# A minibinder for an archaeal Lrp/AsnC ligand binding domain

The target is the Lrp/AsnC ligand binding domain-containing protein of Candidatus Bathyarchaeota archaeon.

Target sequence: MTIAYILINVESGSEADVSRALRGISEVKEVYGLYGLYDLIAKIEVDSVSTVRDVVSSKMRALKGVRSTLTMIVVE

Starting binder: DEIKDIIAFAEALESIDVDMLDKSIEVDLDGKDVKGKFILKRKDKNGLMSYKFELDIKNKGKIKSKGKKNEEEIKKELKKLVKELRKIADQLQ

This is the structural model for those sequences.
């Protein structure tokens, strides 16, 4: 079991749409809005680090409105 | 905005508690004009930890650092990297 937290910045006005799209990703377990440097935080639970990287690159960064991501992964 | 992304990267590295870490950690920043990566491997059998740091700022340059050091030296290196990131963010303003 690998847990990762992804901080996400979005284009102005896209927070609700991106948040909704993130919650539609099966690996994403939690999504919260933030104040400060990042707009959203998502929690991912998967079997491996490579799966975290795949989800972030292929499913999260591909969403319309995502400007940047910062991923923190704790690795065995 | 690369400035905000670099500051967030610095804050992420600053949050790492090396004393409490019995696992490896990876921090990956992917912004429009800046990419960053920090990897810290847990202690090997000799008590040494490997790390890798990369920062790539579009049209400004790249910074890379890596090493294998004991826990106390890693703490010092992390503090140095955080200071360097904040300095770079200040210079980009």
């Amino acid at each position: 079991m690998t847990i990762a937290y992804i901080l996400i910045n979005v284009e102005s006005g896209s927070e609700a749409d991106v948040s909704r799209a993130l919650r539609g990703i099966s690996e994403v377990k939690e999504v919260y809005g933030l104040y400060g440097l990042y707009d959203l935080i998502a929690k991912i639970e998967v079997d491996s680090v490579s799966t975290v990287r795949d989800v972030v690159s292929s499913k999260m960064r591909a969403l319309k409105g995502v400007r940047s991501t910062l991923t923190m992964i704790v690795v065995e | 905005d690369e400035i905000k992304d670099i500051i967030a990267f610095a804050e992420a590295l600053e949050s790492i508690d090396v004393d409490m870490l019995d696992k490896s950690i990876e921090v990956d920043l992917d912004g429009k004009d800046v990419k960053g990566k920090f990897i810290l491997k847990r202690k090997d059998k000799n008590g040494l930890m490997s790390y890798k740091f990369e920062l790539d700022i579009k049209n400004k340059g790249k910074i890379k650092s890596k090493g294998k050091k004991n826990e106390e030296e890693i703490k010092k290196e992390l503090k140095k990297l955080v200071k360097e990131l904040r300095k770079i963010a200040d210079q980009l303003q």

All structures and binding outcomes here are computed, and none has been measured.

## The first helix and first strand

In the first round, D5H/G31A seems to leave predicted affinity about intact. In the binder's first helix, D5 hydrogen-bonds to target S68, whereas H5 simply rests against it. Position 31, on the first strand, only grazes the target as either residue. Binder F9 and V27 lose their packing on target L70, and the starting design remains the baseline.

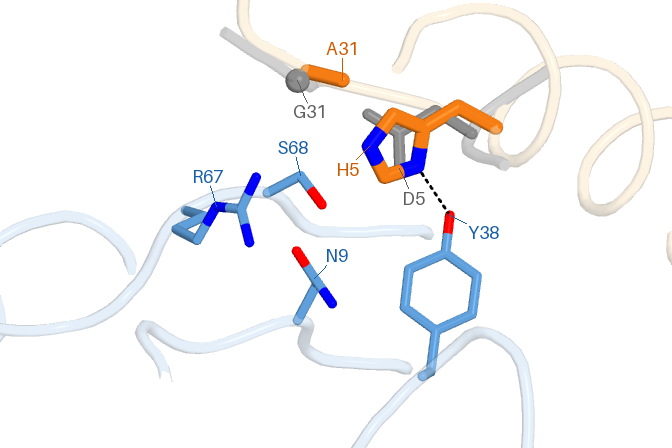
D5H/G31A near target N9, Y38, R67 and S68, with old side chains gray, new ones orange and target residues blue. Here and below, any dashes link polar atoms that lie close in one sampled model; the text counts only contacts that most of the models share.

Next, D22K/G31A/I63V is examined. Predicted binding is enhanced, and this becomes the baseline. A31 brushes target R67 and S68 as the glycine did, while positions 22, in a loop, and 63, in the fourth strand, make no lasting target contact before or after. The contacts neither explain the gain nor single out a change.

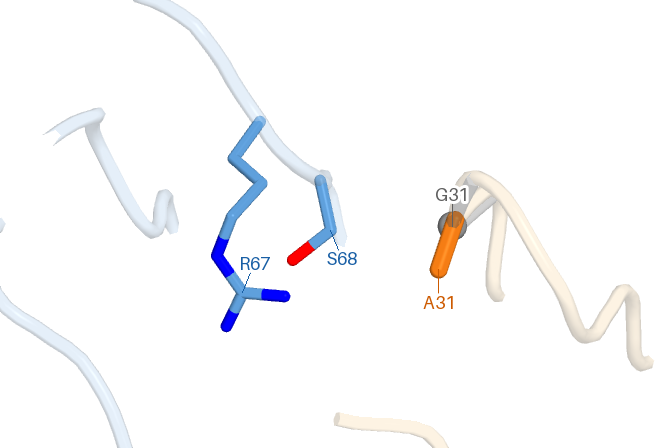
G31A beside target R67 and S68.

From what the model says, I25Q/D28N/A31L likely diminishes binding greatly. No reliable pose emerges. In the baseline, D28 pairs its backbone with target T71 and forms a salt bridge with target R61, for which asparagine lacks the charge. That is a plausible cost, but a polar residue at 25 or a bulky one at 31, both lightly contacting sites, could also contribute.

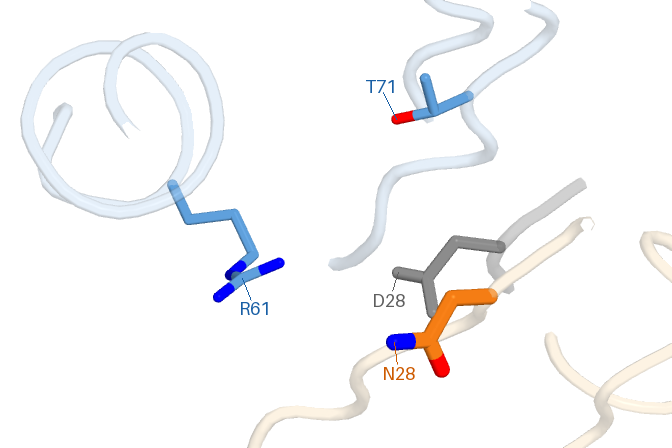
D28N with target R61 and T71.

## Around the rim

D1M/R42W seems to diminish predicted affinity. The binder's first residue skims target R67 either way, while W42, on the second strand, loses the arginine's faint contact with target E76. Both changes remove a charge near an opposite one on the target, which may account for the decline.

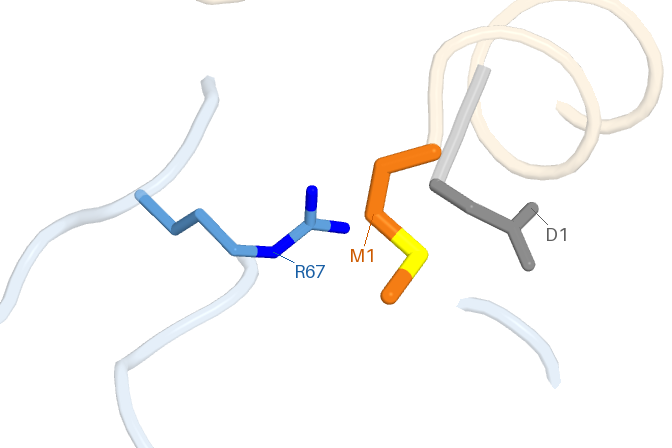
D1M beside target R67.

Here I16Y is examined. Predicted binding drops sharply. Both side chains at this loop position only graze target M72, but elsewhere binder D28 loses its salt bridge to target R61, and binder K37 comes close to the similarly charged target R53. The larger ring may be disturbing how the binder sits.

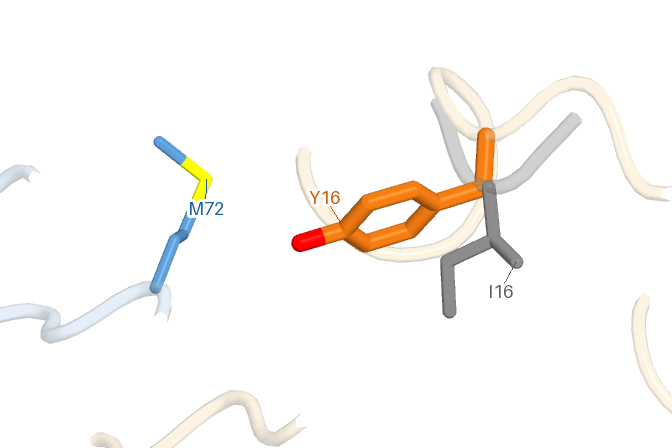
I16Y next to target M72.

The model suggests that D1T/A12K/L29A likely weakens binding severely. It finds no dependable pose. Alanine would give up much of L29's packing on target L70, and lysine would put a long, charged chain where A12, in the first helix, lightly meets target L70 and M72. Either could be costly, and neither can be separated from the loss of D1 near target R67.

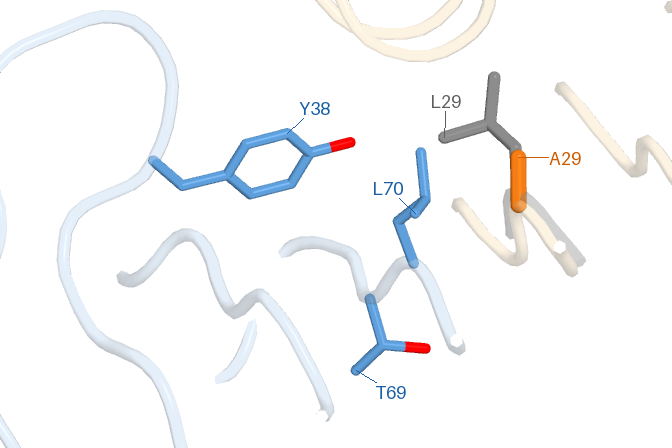
L29A with target Y38, T69 and L70.

## The paired strands and the helix beside them

S24H seems to leave modelled affinity essentially unchanged, and is not kept. The backbone hydrogen bond to target V75 persists, and histidine adds packing on that valine. Apparently there is room for a ring here, but little reward for it.

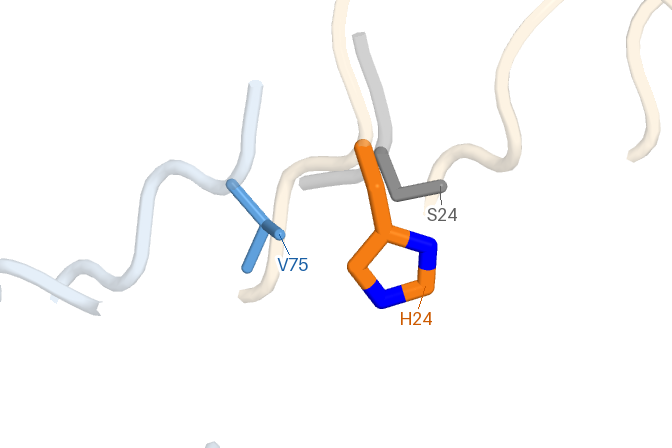
S24H against target V75.

The next round examines V27R. Predicted binding is greatly diminished, with no trustworthy pose. V27 lies against target L70 and M72, a hydrophobic patch that probably cannot accommodate arginine's length and charge.

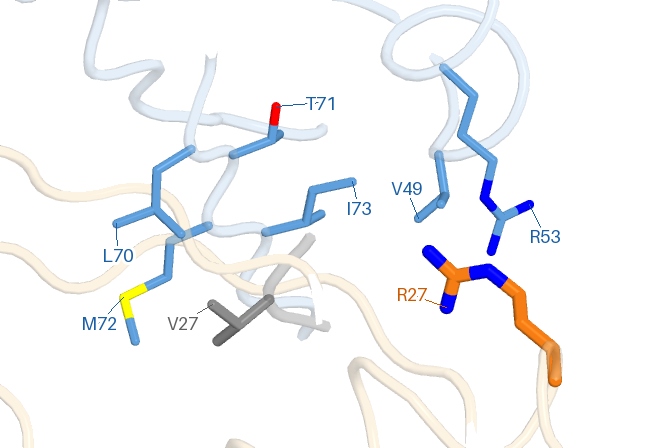
V27R laid onto the earlier design's pose, with target V49, R53, L70, T71, M72 and I73.

According to the model, D5H alone likely enhances binding, and it joins the baseline. Histidine keeps the aspartate's hydrogen bond to target S68, although binder V27 again loses its packing on target L70. In the first round, which lacked D22K and I63V, H5 made no such bond and the variant gained nothing. Its benefit may therefore depend on the rest of the binder.

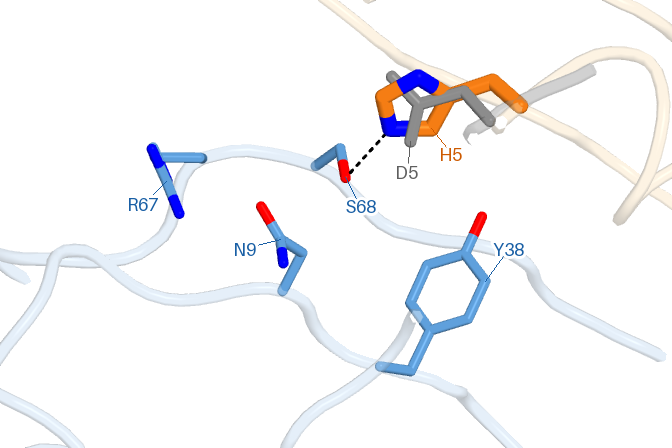
D5H with target N9, Y38, R67 and S68.

E26H/L29H seems to diminish predicted affinity drastically. The binder adopts a different pose, in which neither histidine holds onto the target. E26 had formed a salt bridge with target R53, and both paired its backbone with target I73 and packed on it, while L29 had covered target L70. Histidine is a poor substitute for either an acid or a leucine, so both changes may matter.

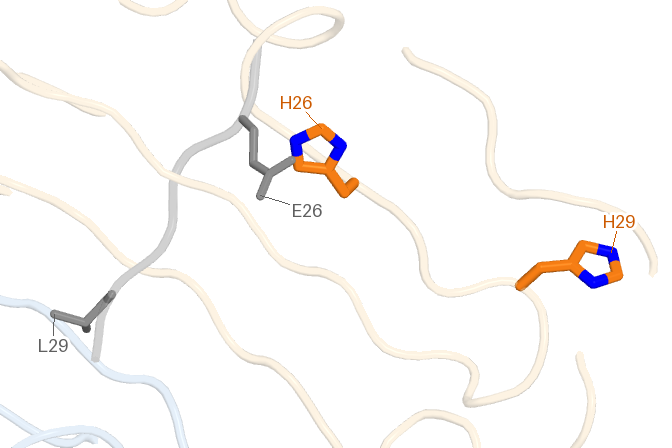
E26H/L29H with the old binder laid onto the new pose, where no target residue is near enough to draw.

Here S15T/D28Q/D30Q is examined. Predicted binding falls steeply, and no pose is convincing. Binder D28 and D30 both form salt bridges with target R61 while their backbones pair with target T71 and T69. Neutralizing both seems a likelier cause than enlarging S15, a helix residue that just reaches target M72, though the changes are not tested separately.

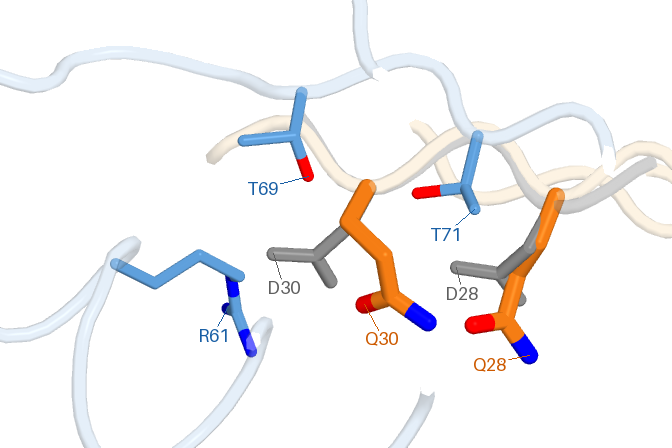
D28Q and D30Q with target R61, T69 and T71.

From what the model says, A12I likely diminishes binding greatly. The complex no longer has a well-defined pose. A12 sits lightly over target L70 and M72, so a hydrophobic replacement is chemically reasonable, but the space between helix and target is probably too tight for a branched side chain.

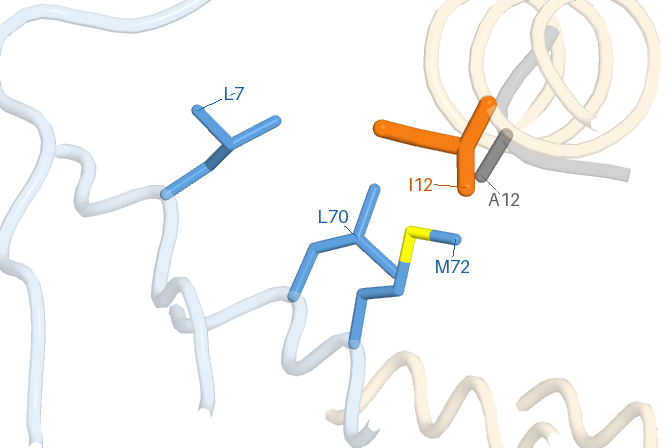
A12I among target L7, L70 and M72.

E26D seems to cut predicted affinity sharply. Yet aspartate retains the salt bridge to target R53 and both the backbone bond and packing with target I73, so the contacts do not explain the loss. The shorter side chain may reach less comfortably, and aspartate is generally less suited to a strand than glutamate.

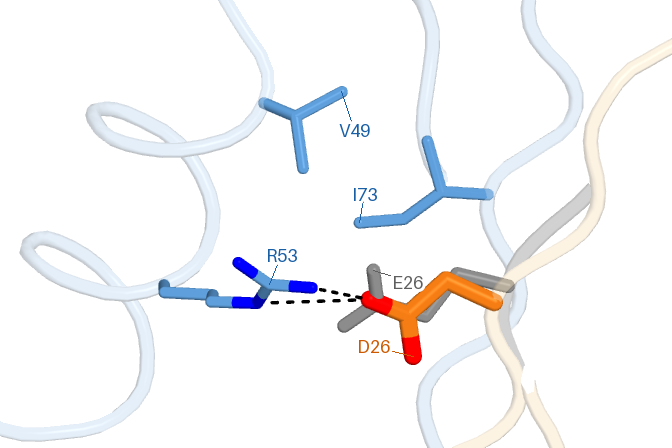
E26D with target V49, R53 and I73.

## Small side chains and the length of the strand

Now A31K is examined. Predicted binding is much reduced, and the model cannot place the binder reliably. A31 just brushes target S68. Lysine would add both bulk and a positive charge close to target R67.

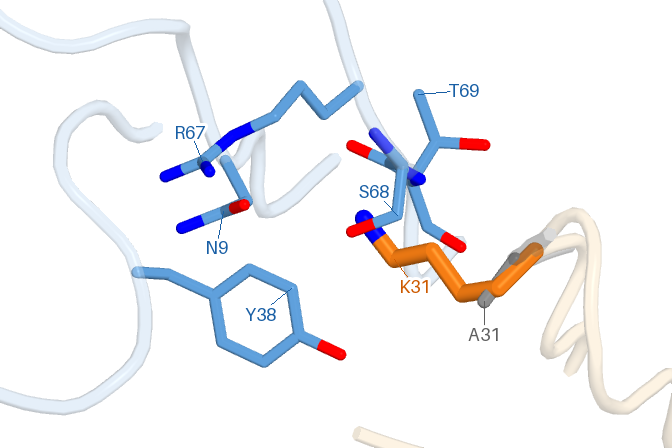
A31K laid onto the earlier design's pose, with target N9, Y38, R67, S68 and T69.

The model indicates that A31Q likely diminishes binding greatly too, again without a credible pose. Glutamine is neutral, so charge alone cannot explain the behavior of this position. Limited room beside target S68 would fit both results, the earlier variant containing leucine, and the tolerance of glycine and alanine.

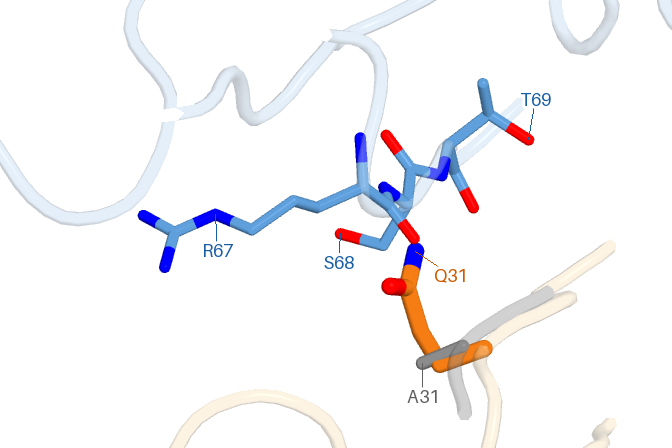
A31Q laid onto the earlier design's pose, with target R67, S68 and T69.

A12G seems to diminish predicted affinity. Glycine still grazes target M72 but loses target L70, while binder H5 gains packing on target S68. Removing the methyl group probably leaves a small gap and loosens the helix. Given the isoleucine result, alanine looks the best-fitting size tried.

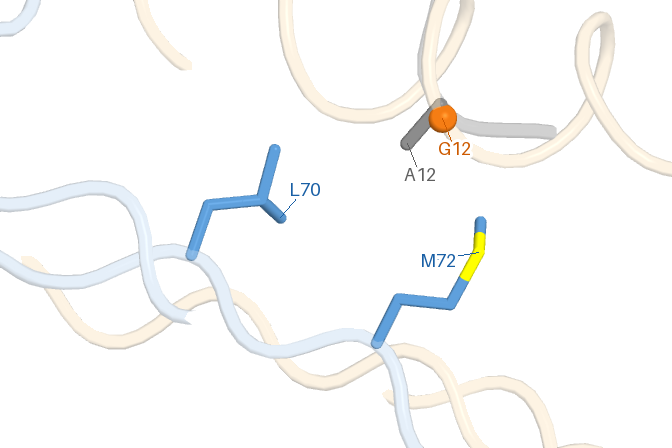
A12G over target L70 and M72.

Here S24A/E72K is examined. Predicted binding is enhanced, and both changes enter the baseline. A24 keeps the backbone bond to target V75 and adds packing on it, while binder position 72, in the second helix, stays clear of the target.

The start of the strand also rearranges. Binder K23 gives up packing on target V74 and a salt bridge to target E76 for backbone pairing and packing with target V75. Binder K22 settles against target E76, and binder M20 leaves target M72. The extended pairing may help, but neither change can claim the credit alone.

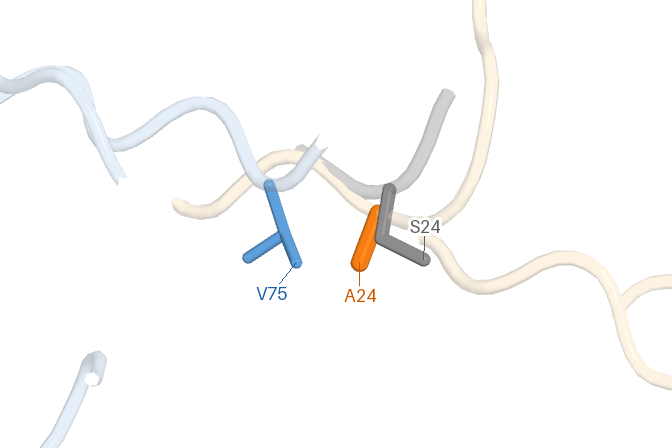
S24A against target V75.

From what the model says, V27A likely diminishes binding greatly. Valine packs on target M72, whereas alanine only skims it and target T71. Binder K22 and K23 lose their new contacts and K23 returns to its earlier ones, while binder R42 gains a hydrogen bond to the backbone of target V75. Together with V27R, this suggests that the site needs a hydrophobic side chain large enough to fill it.

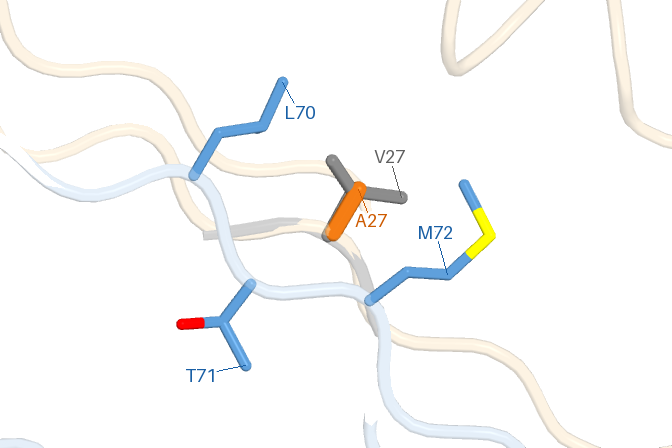
V27A with target L70, T71 and M72.

E26R seems to lower predicted affinity severely, leaving no reliable pose. It replaces the acidic partner of target R53 with another arginine, presumably turning attraction into repulsion beside the backbone pairing at target I73.

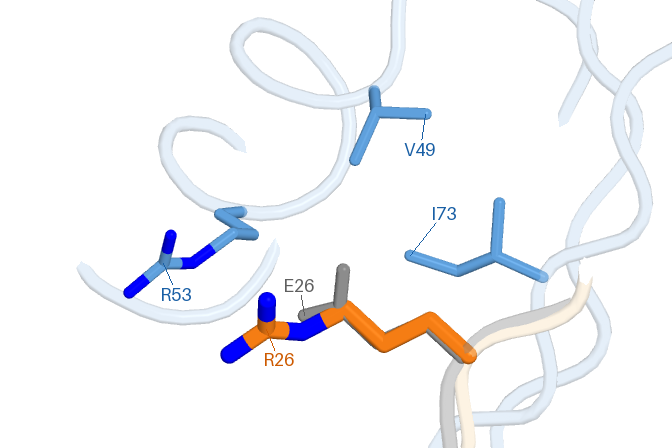
E26R with target V49, R53 and I73.

## What the target wants

The best design carries D5H/D22K/S24A/G31A/I63V/E72K. It is predicted to bind far better than the start, with a confidently modelled interface.

Final binder: DEIKHIIAFAEALESIDVDMLKKAIEVDLDAKDVKGKFILKRKDKNGLMSYKFELDIKNKGKVKSKGKKNEKEIKKELKKLVKELRKIADQLQ

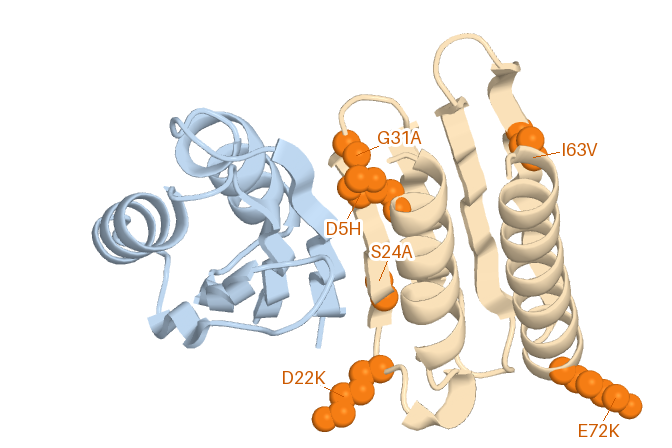
The final complex, with the target pale blue, the binder pale orange and side chains that differ from the start as orange spheres.

The predictions favor a binder strand, residues 23 to 30, whose backbone pairs with target V75, I73, T71 and T69. They favor acids facing the target's arginines: glutamate specifically at 26 for target R53, and D28 and D30 for target R61, though these aspartates are only tested alongside other changes. Between them, hydrophobic I25, V27 and L29 cover target V74, M72 and L70, with the clearest evidence for V27.

The first helix completes the interface, with binder K4 and H5 finally resting on target L37 and binder A8 on target Y38. The predictions favor histidine at 5 in this background, alanine at 12, and alanine or glycine at 31, while position 24 is more forgiving. They argue against bulk at 12 or 31, glycine at 12, tyrosine at 16, shrinking or charging 27, and removing or reversing the negative charges that face target R53 and R61.